# A helical minibinder against an ABM domain-containing protein

A helical surface that mixes exposed hydrophobic groups with histidines and charges of both signs poses an awkward problem. A binder has to cover the nonpolar parts while leaving the polar groups beside them either a partner or access to water. The site considered here is such a surface, on an ABM domain-containing protein from Alphaproteobacteria.

Target sequence: MIARIWRAAAARDKAALYQHHFATRVVPHLEAIDGFSGASLLRREVEGGTEVLALTLWQGLDSIRAFTGPDPDKAVVDPEAQAMLTAFDATAANYEVVVDIRQNVRGAVAAPQVERST

Starting minibinder, 92 residues: SPRKMRAAAKAALAFVDLMSEIARLADKDGFDLDKGFYAGYDALYFADQNQPDKARATIEKKVVPKVKDDGDKKELRRKLEKLIAAQALANQ

The predicted pose of the binder on its target:
Amino acid sequence: MIARIWRAAAARDKAALYQHHFATRVVPHLEAIDGFSGASLLRREVEGGTEVLALTLWQGLDSIRAFTGPDPDKAVVDPEAQAMLTAFDATAANYEVVVDIRQNVRGAVAAPQVERST
Amino acid sequence: SPRKMRAAAKAALAFVDLMSEIARLADKDGFDLDKGFYAGYDALYFADQNQPDKARATIEKKVVPKVKDDGDKKELRRKLEKLIAAQALANQ
């Protein structure tokens, strides 16, 4: 399993828009790729705005190449995402996952689903 | 081509400007941000499909009724017209 990490920055007033874009446009595209295994979008406030990290999990480099083309280190950034961000890395780093320990958190009540229709 | 790339970049900037205005109005006037964003994406889709009247109808039906100030409605419509024009140019 490979963890792919990509870094970007947004103005504070555009971070919510990028988060929505990632969840509703980027993730569904990734979910259609065989070998995609999960995504997390991380954020922190820094001087000058909001830093974001896209952490995606993949079965192997061939699955990543189905997303990136021949160079698995190349960042794939759609025009809308580019317009939301103040900076982004031209590359992403791919790491072999060698230890993978996650604790389930239980007891949260599911939030109501947001209807898209009017 | 460089001309098509510049046109696509202008359309993306116009879209983000519209979405930022929807976000500002959702905070100001207290309507659901996610529903506002979905309406903006629908408008982009119709503009990309060369269906500008459907793009206008989407914003008029789903966003404008939730906006309280008439000046804000006018600004929202102006930003939508910029997106429609930029997307039409990008599609040539």

The structures and effects on binding described here may be plausible, but all are computed rather than measured. Each variant is made from, and compared with, the best design so far, called the reference. Changes always refer to binder residues.

## Helix 2 and the target's histidines

The variant Y38F/D42N is predicted to bind worse than the starting design. In binder helix 2, Y38 originally rests against target H20, T24 and R116, while D42 forms a salt bridge with that same arginine. The changes remove a hydroxyl and a negative charge, and the variant cannot be placed reliably on the target. Losing the charge pair is a possible cause, but the two effects cannot be separated.

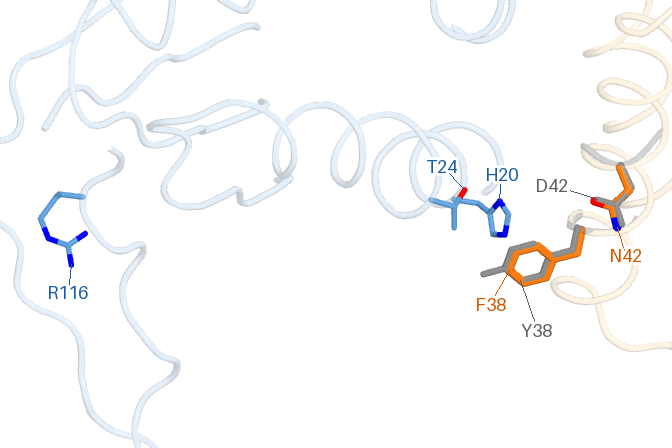
Y38F/D42N is shown with the old side chains in gray, the new ones in orange, and target H20, T24 and R116 in blue. These views use one predicted model apiece and draw its polar contacts as dashes; the discussion ignores those that don't recur across predictions.

Y41L, also in helix 2, is inferior by the score. The tyrosine lies against target H20 and R25 and hydrogen bonds to target H21. Leucine offers neither a flat ring nor a hydroxyl, which suggests that hydrophobicity alone is insufficient here, although the variant's modelled position is too uncertain to confirm this.

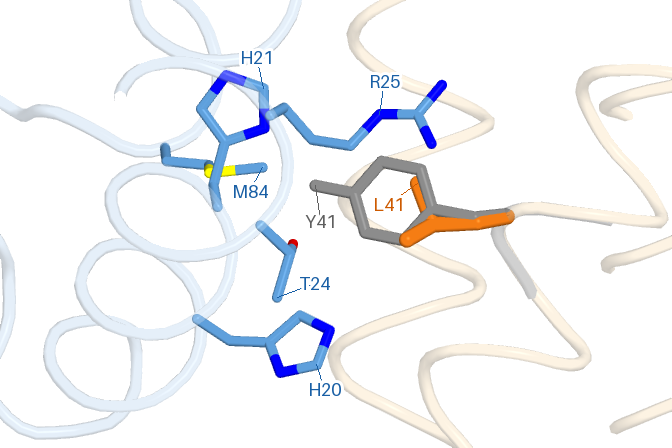
Y41L is laid onto the earlier design's pose beside target H20, H21, T24, R25 and M84.

A23Q/Y38D is predicted to bind far better and becomes the reference. In helix 1, A23 has no stable contact, whereas the longer glutamine hydrogen bonds to the backbone of target D13. In helix 2, D38 trades the tyrosine's packing for a hydrogen bond to target H20. Binder S20 also gains a hydrogen bond to target K14, and binder D34 settles against target H20. This wider set of polar contacts may explain the gain, but neither change can take the credit alone.

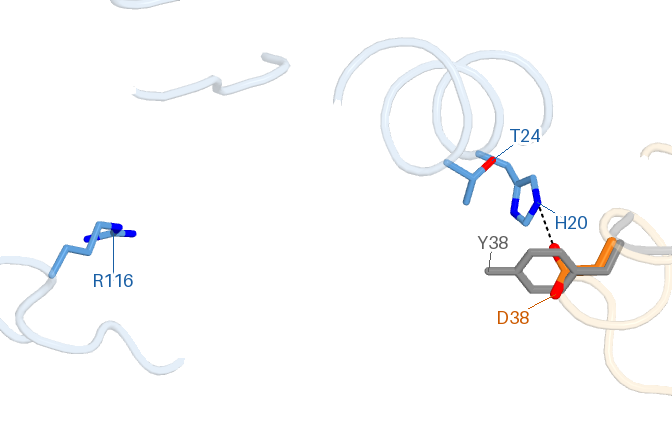
The Y38D change is shown with target H20, T24 and R116.

## Packing around target L17 and H21

With M19L in helix 1, the design is far inferior by the score. Both side chains touch target L17, and binder Q23 now does too, but the hydrogen bonds from binder S20 to target K14 and from binder D38 to target H20 disappear. Methionine is unbranched and flexible, so the shorter, branched leucine may keep its contact only by shifting the surrounding interface.

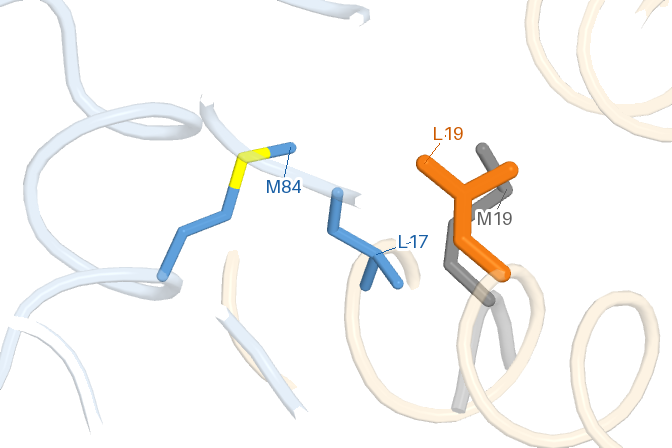
M19L is shown beside target L17 and M84.

Y41F is predicted to bind worse than this reference. The ring still meets target H20 and R25, but the hydrogen bond to target H21 gives way to simple packing. Because only the hydroxyl is removed, that bond appears to be useful in the interface as it stands at this point.

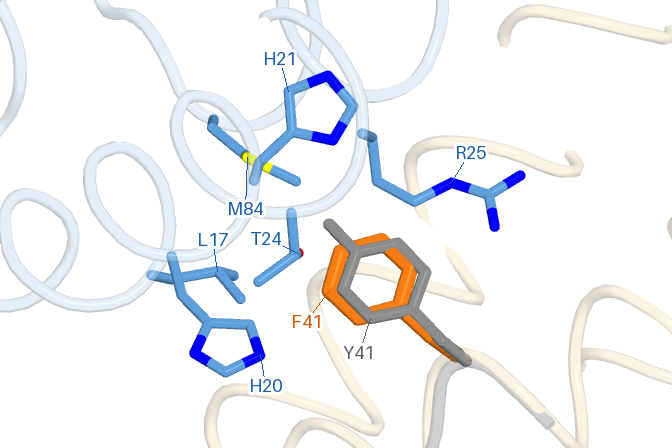
Y41F is shown among target L17, H20, H21, T24, R25 and M84.

## The charges at target E80 and R25

The charge reversal D48K in helix 2 is superior by the score and is carried forward. The aspartate has no lasting partner, while the lysine forms a salt bridge with target E80. Its greater reach and positive charge probably both suit this acidic part of the site.

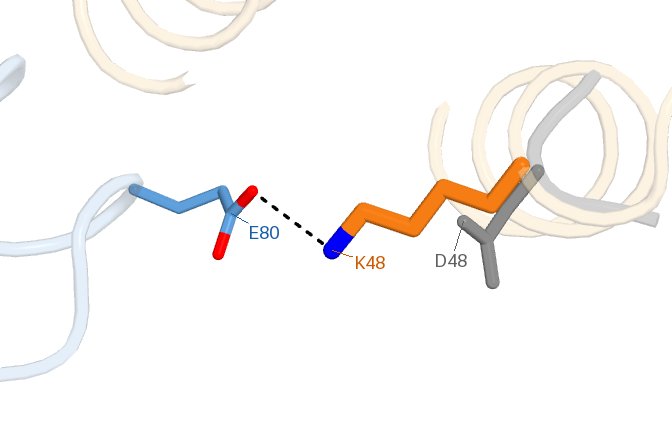
D48K is shown with target E80.

One turn back along the helix, Y45D is predicted to bind better and joins the reference. The tyrosine makes no consistent contact with the target, but the aspartate pairs with target R25. A carboxylate complements arginine's guanidinium group in both charge and hydrogen bonding, which is the likely source of the gain.

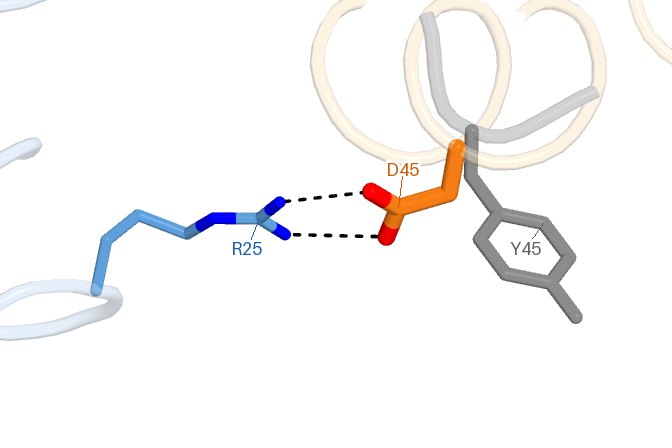
Y45D is shown with target R25.

## The flanks of the site and the histidine patch

D34E leaves predicted binding about the same and is not kept. Either acid at this helix 2 position lies against target H20 and hydrogen bonds to it, so the contact seems to tolerate an extra methylene without benefiting from it.

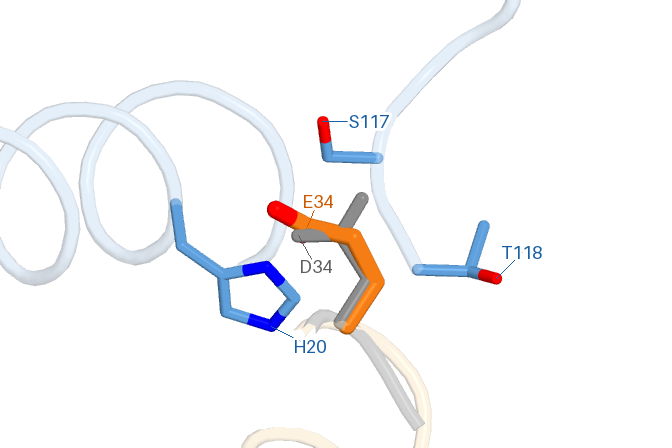
D34E is shown near target H20, S117 and T118.

L13I, in helix 1, is level with the reference by the score. The leucine rests on target A83, which isoleucine only grazes. Close packing from this position therefore seems to matter little, and the leucine stays.

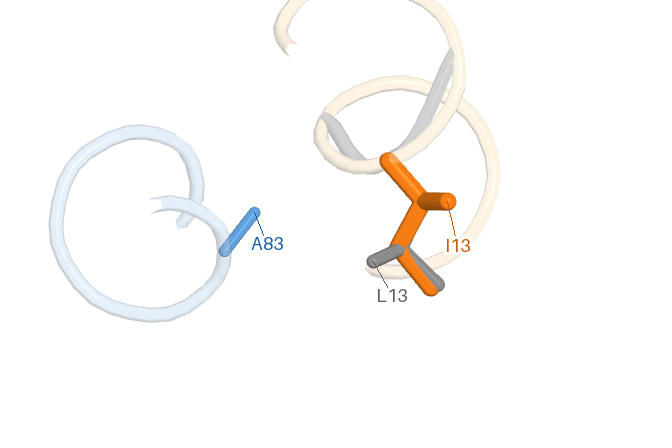
L13I is shown beside target A83.

The pair A8L/D38Y is predicted to bind about as well as the reference and is not adopted. Position 8 in helix 1 only brushes target P79 with either side chain. The restored tyrosine at 38 exchanges the hydrogen bond to target H20 for packing against target H20 and T24. Both arrangements seem acceptable, hinting that Q23 mattered in the earlier A23Q/Y38D gain, though the background differs and neither change is isolated.

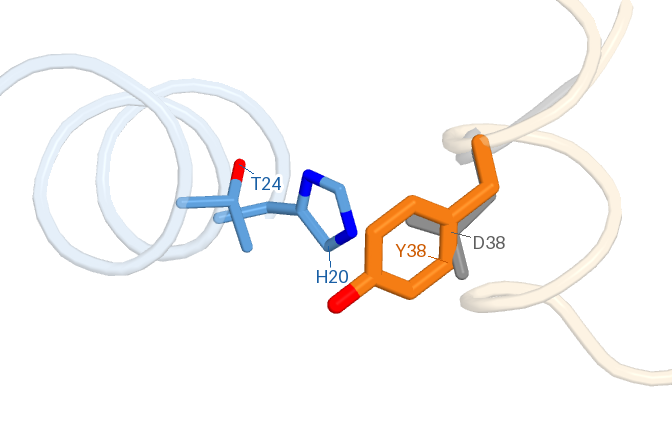
The D38Y change is shown with target H20 and T24.

Y41F, now made in a reference carrying D45 and K48, comes out about even by the score. The hydrogen bond to target H21 is again lost, but the ring retains target H20, H21 and R25 and also reaches target L17 and M84. The broader packing, or the added salt bridges, may make the hydroxyl dispensable in this setting. The reference keeps Y41.

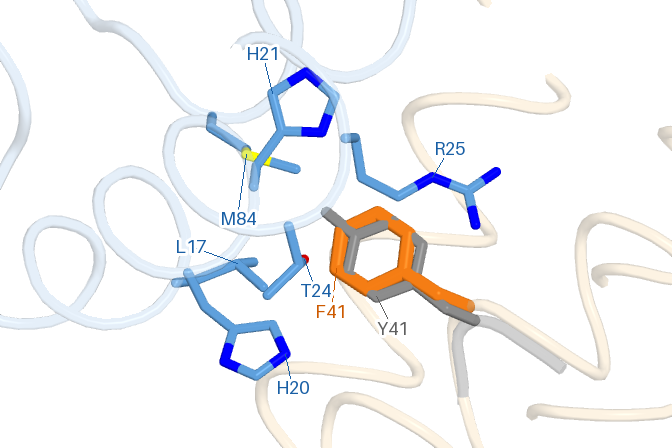
Y41F is shown surrounded by target L17, H20, H21, T24, R25 and M84.

## The hydrophobic face of helices 1 and 2

F37V/L44E, both in helix 2, is predicted to bind far worse. Valine still touches target L17 and H20, though it offers less surface than the ring. At 44, a leucine lying against target E80 becomes a glutamate, bringing two negative charges together. Binder S20 loses its bond to target K14, and binder D34 loses its hold on target H20. Repulsion, thinner packing or both could be responsible.

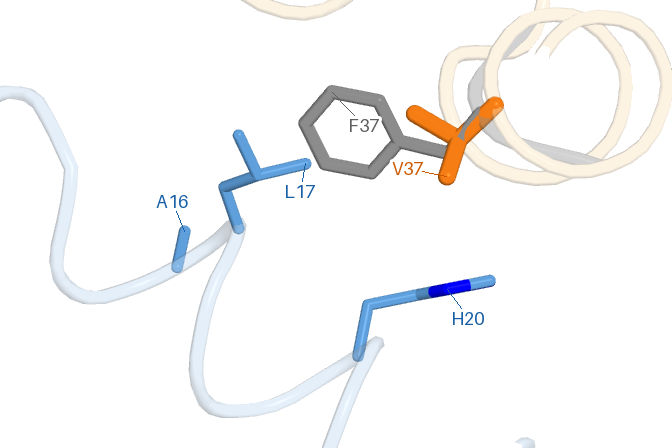
The F37V change is shown with target A16, L17 and H20.

By the score, V16W/F37T is far inferior. In helix 1, V16 fits among target K14, A83 and M84. Tryptophan keeps the last two, leaves K14 and spreads to target L17, H21 and E80, hydrogen bonding to the E80 backbone. Threonine at 37 replaces packing on target L17 and H20 with a hydrogen bond to that histidine. Meanwhile, binder D34 parts from target H20, and binder K48 comes near the like-charged target R25. The new contacts apparently fail to offset the disturbed fit, although the blame cannot be assigned to one change.

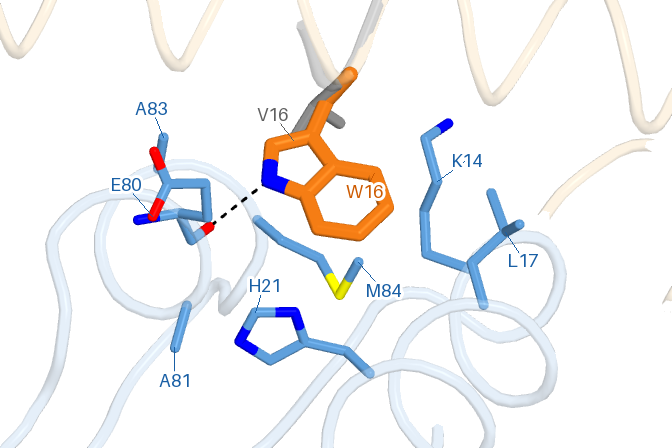
The V16W change is shown among target K14, L17, H21, E80, A81, A83 and M84.

F37W alone makes no clear difference to predicted binding, so F37 stays. The indole maintains contact with target L17 and H20 and adds target A16, while binder S20, Q23 and D34 lose their hydrogen bonds to the target. The larger aromatic surface may roughly compensate for those losses.

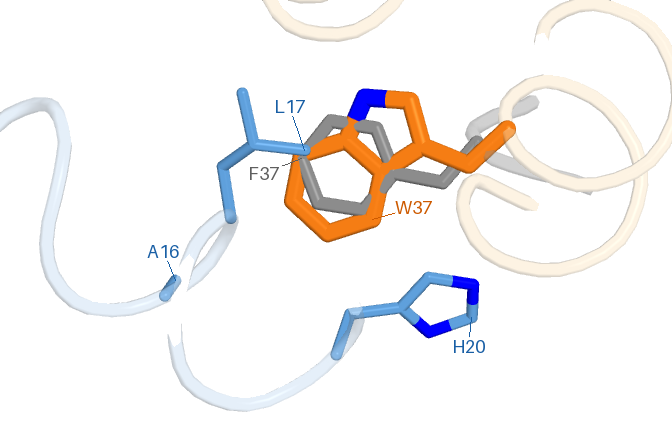
F37W is shown beside target A16, L17 and H20.

V16Y is predicted to bind worse. Tyrosine retains the valine's contacts with target K14, A83 and M84 and adds target L17, but the bond between binder S20 and target K14 is lost. A bulky ring may crowd a space that valine already fills adequately, a reading that also fits the variant containing V16W.

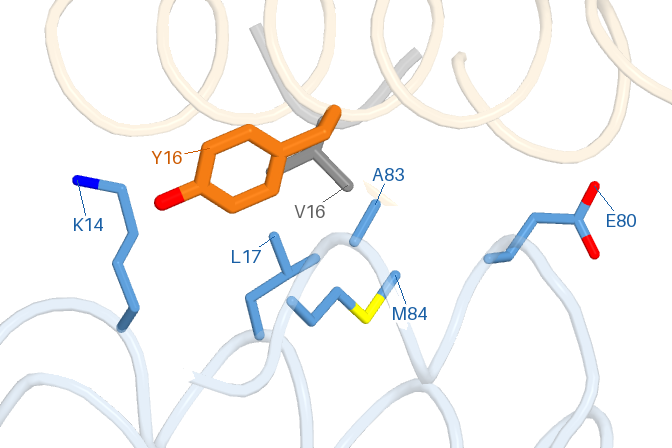
V16Y is shown with target K14, L17, E80, A83 and M84.

## The edge near target H20, and helix 3

The score puts D34E/V63I on a par with the reference, and neither change is kept. Glutamate again reproduces the aspartate's packing and hydrogen bond at target H20. Position 63, in helix 3, has no persistent target contact with either side chain, so the result fits a largely unaltered interface.

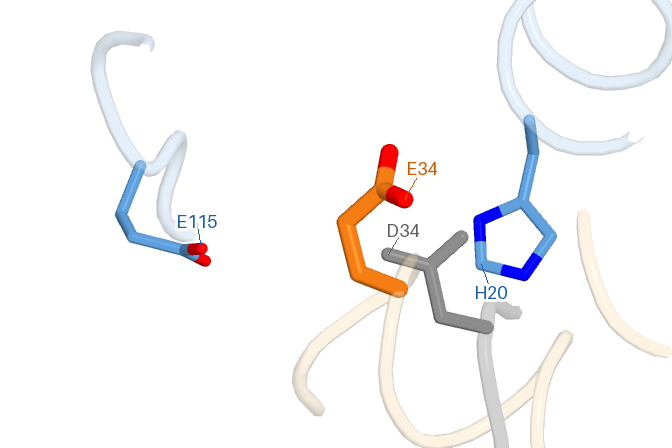
The D34E change is shown with target H20 and E115.

## In and beside the central contacts

A12W/M19Y, in helix 1, is predicted to bind far worse. In the reference, the small A12 sits against target P79 and E80, and binder M19 meets target L17. With large rings at both positions, no dependable bound arrangement emerges. Crowding is a reasonable guess, but there are no reliable contacts to show which change is responsible.

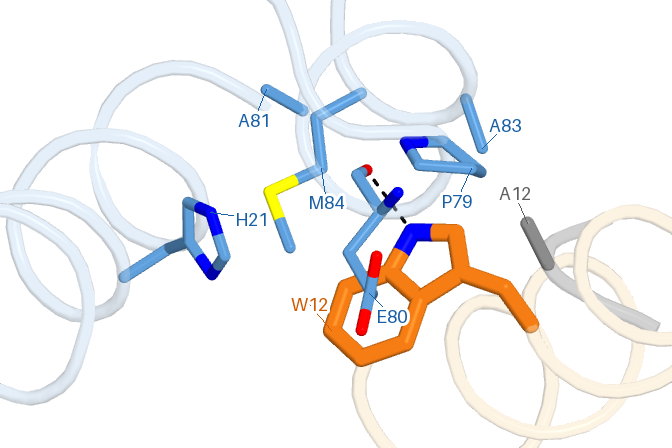
The A12W change is shown near target H21, P79, E80, A81, A83 and M84.

Replacing both central rings of helix 2, in F37D/Y41N, gives a variant far inferior by the score. D37 loses the phenylalanine's contacts with target L17 and H20. N41 touches target R25 and hydrogen bonds to target T24, but leaves both histidines. Although binder V16 gains contact with target L17, the hydrogen bonds from binder S20, Q23 and D34 vanish. Small polar groups probably cannot supply the broad packing that supports these surrounding bonds.

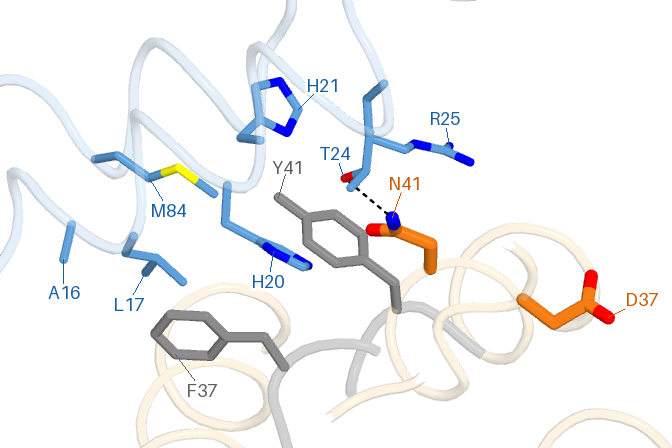
F37D/Y41N is shown with target A16, L17, H20, H21, T24, R25 and M84.

G40A, in helix 2, is predicted to bind worse. Neither residue makes a sustained target contact, so direct contacts do not explain the result. Elsewhere, binder M19 gains contact with target M84 and binder S20 loses its bond to target K14. Alanine usually favors a helix more than glycine does, but here its methyl group may alter how the binder's helices sit together.

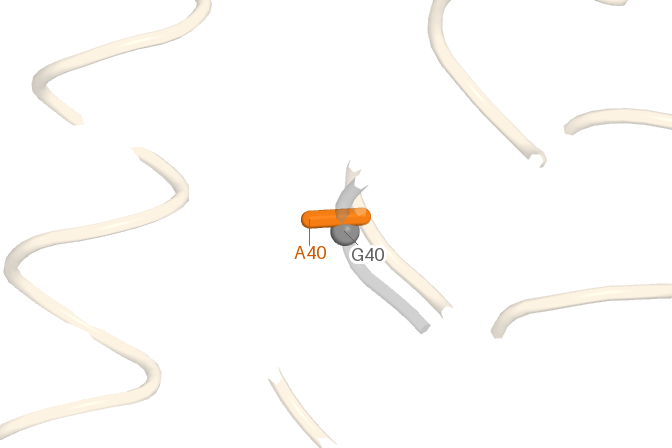
G40A is shown with no target residue close enough to be drawn.

## What the target wants from a binder

The best design overall carries A23Q/Y38D/Y45D/D48K. It is predicted to bind far better than the starting design, and its interface is modelled with confidence.

Its sequence: SPRKMRAAAKAALAFVDLMSEIQRLADKDGFDLDKGFDAGYDALDFAKQNQPDKARATIEKKVVPKVKDDGDKKELRRKLEKLIAAQALANQ

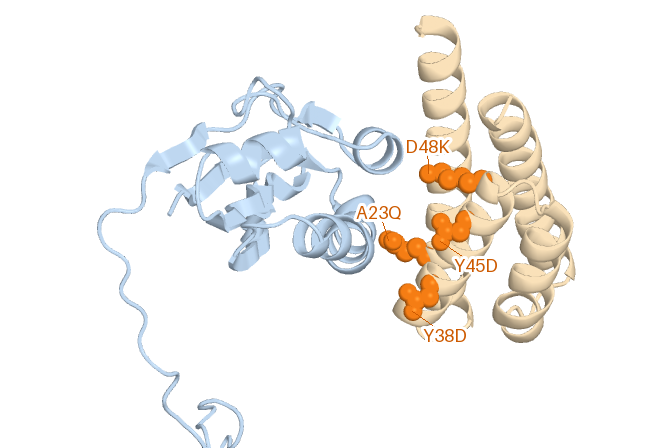
The whole final complex is shown with the target in pale blue, the binder in pale orange, and the side chains that differ from the start as orange spheres.

The predictions favor a closely fitted hydrophobic center. On binder helix 1, that means compact V16 against target K14, A83 and M84, and flexible M19 against target L17. Binder A12 and F15 extend the packing toward target P79 and E80, though neither is tested alone. On helix 2, aromatic rings are favored at 37, over target L17 and H20, and at 41, against target H20, H21 and R25. Phenylalanine or tryptophan serves at 37. Tyrosine is the safer choice at 41, since phenylalanine matches it in only one of two backgrounds.

Around that center, the predictions favor complementary polar groups. The clearest cases are an acid at binder 45 for target R25 and a base at binder 48 for target E80, each supported by a single change. Binder Q23 reaches the backbone of target D13, and binder S20 bonds to target K14, a link missing from many inferior variants but also from the neutral F37W. There is more latitude at binder 34, which accepts either acid, and apparently at 8, 13 and 38.

The computed results argue against a bulky ring at binder 16, leucine at 19 or 41, and alanine in place of G40. On the less specific evidence of paired changes, they also discourage small or polar residues at 37, large rings at 12 and 19 together, and an acid at 44 beside target E80. Extra contacts alone do not ensure better predicted binding: the favored changes add a polar partner while leaving the central packing in place.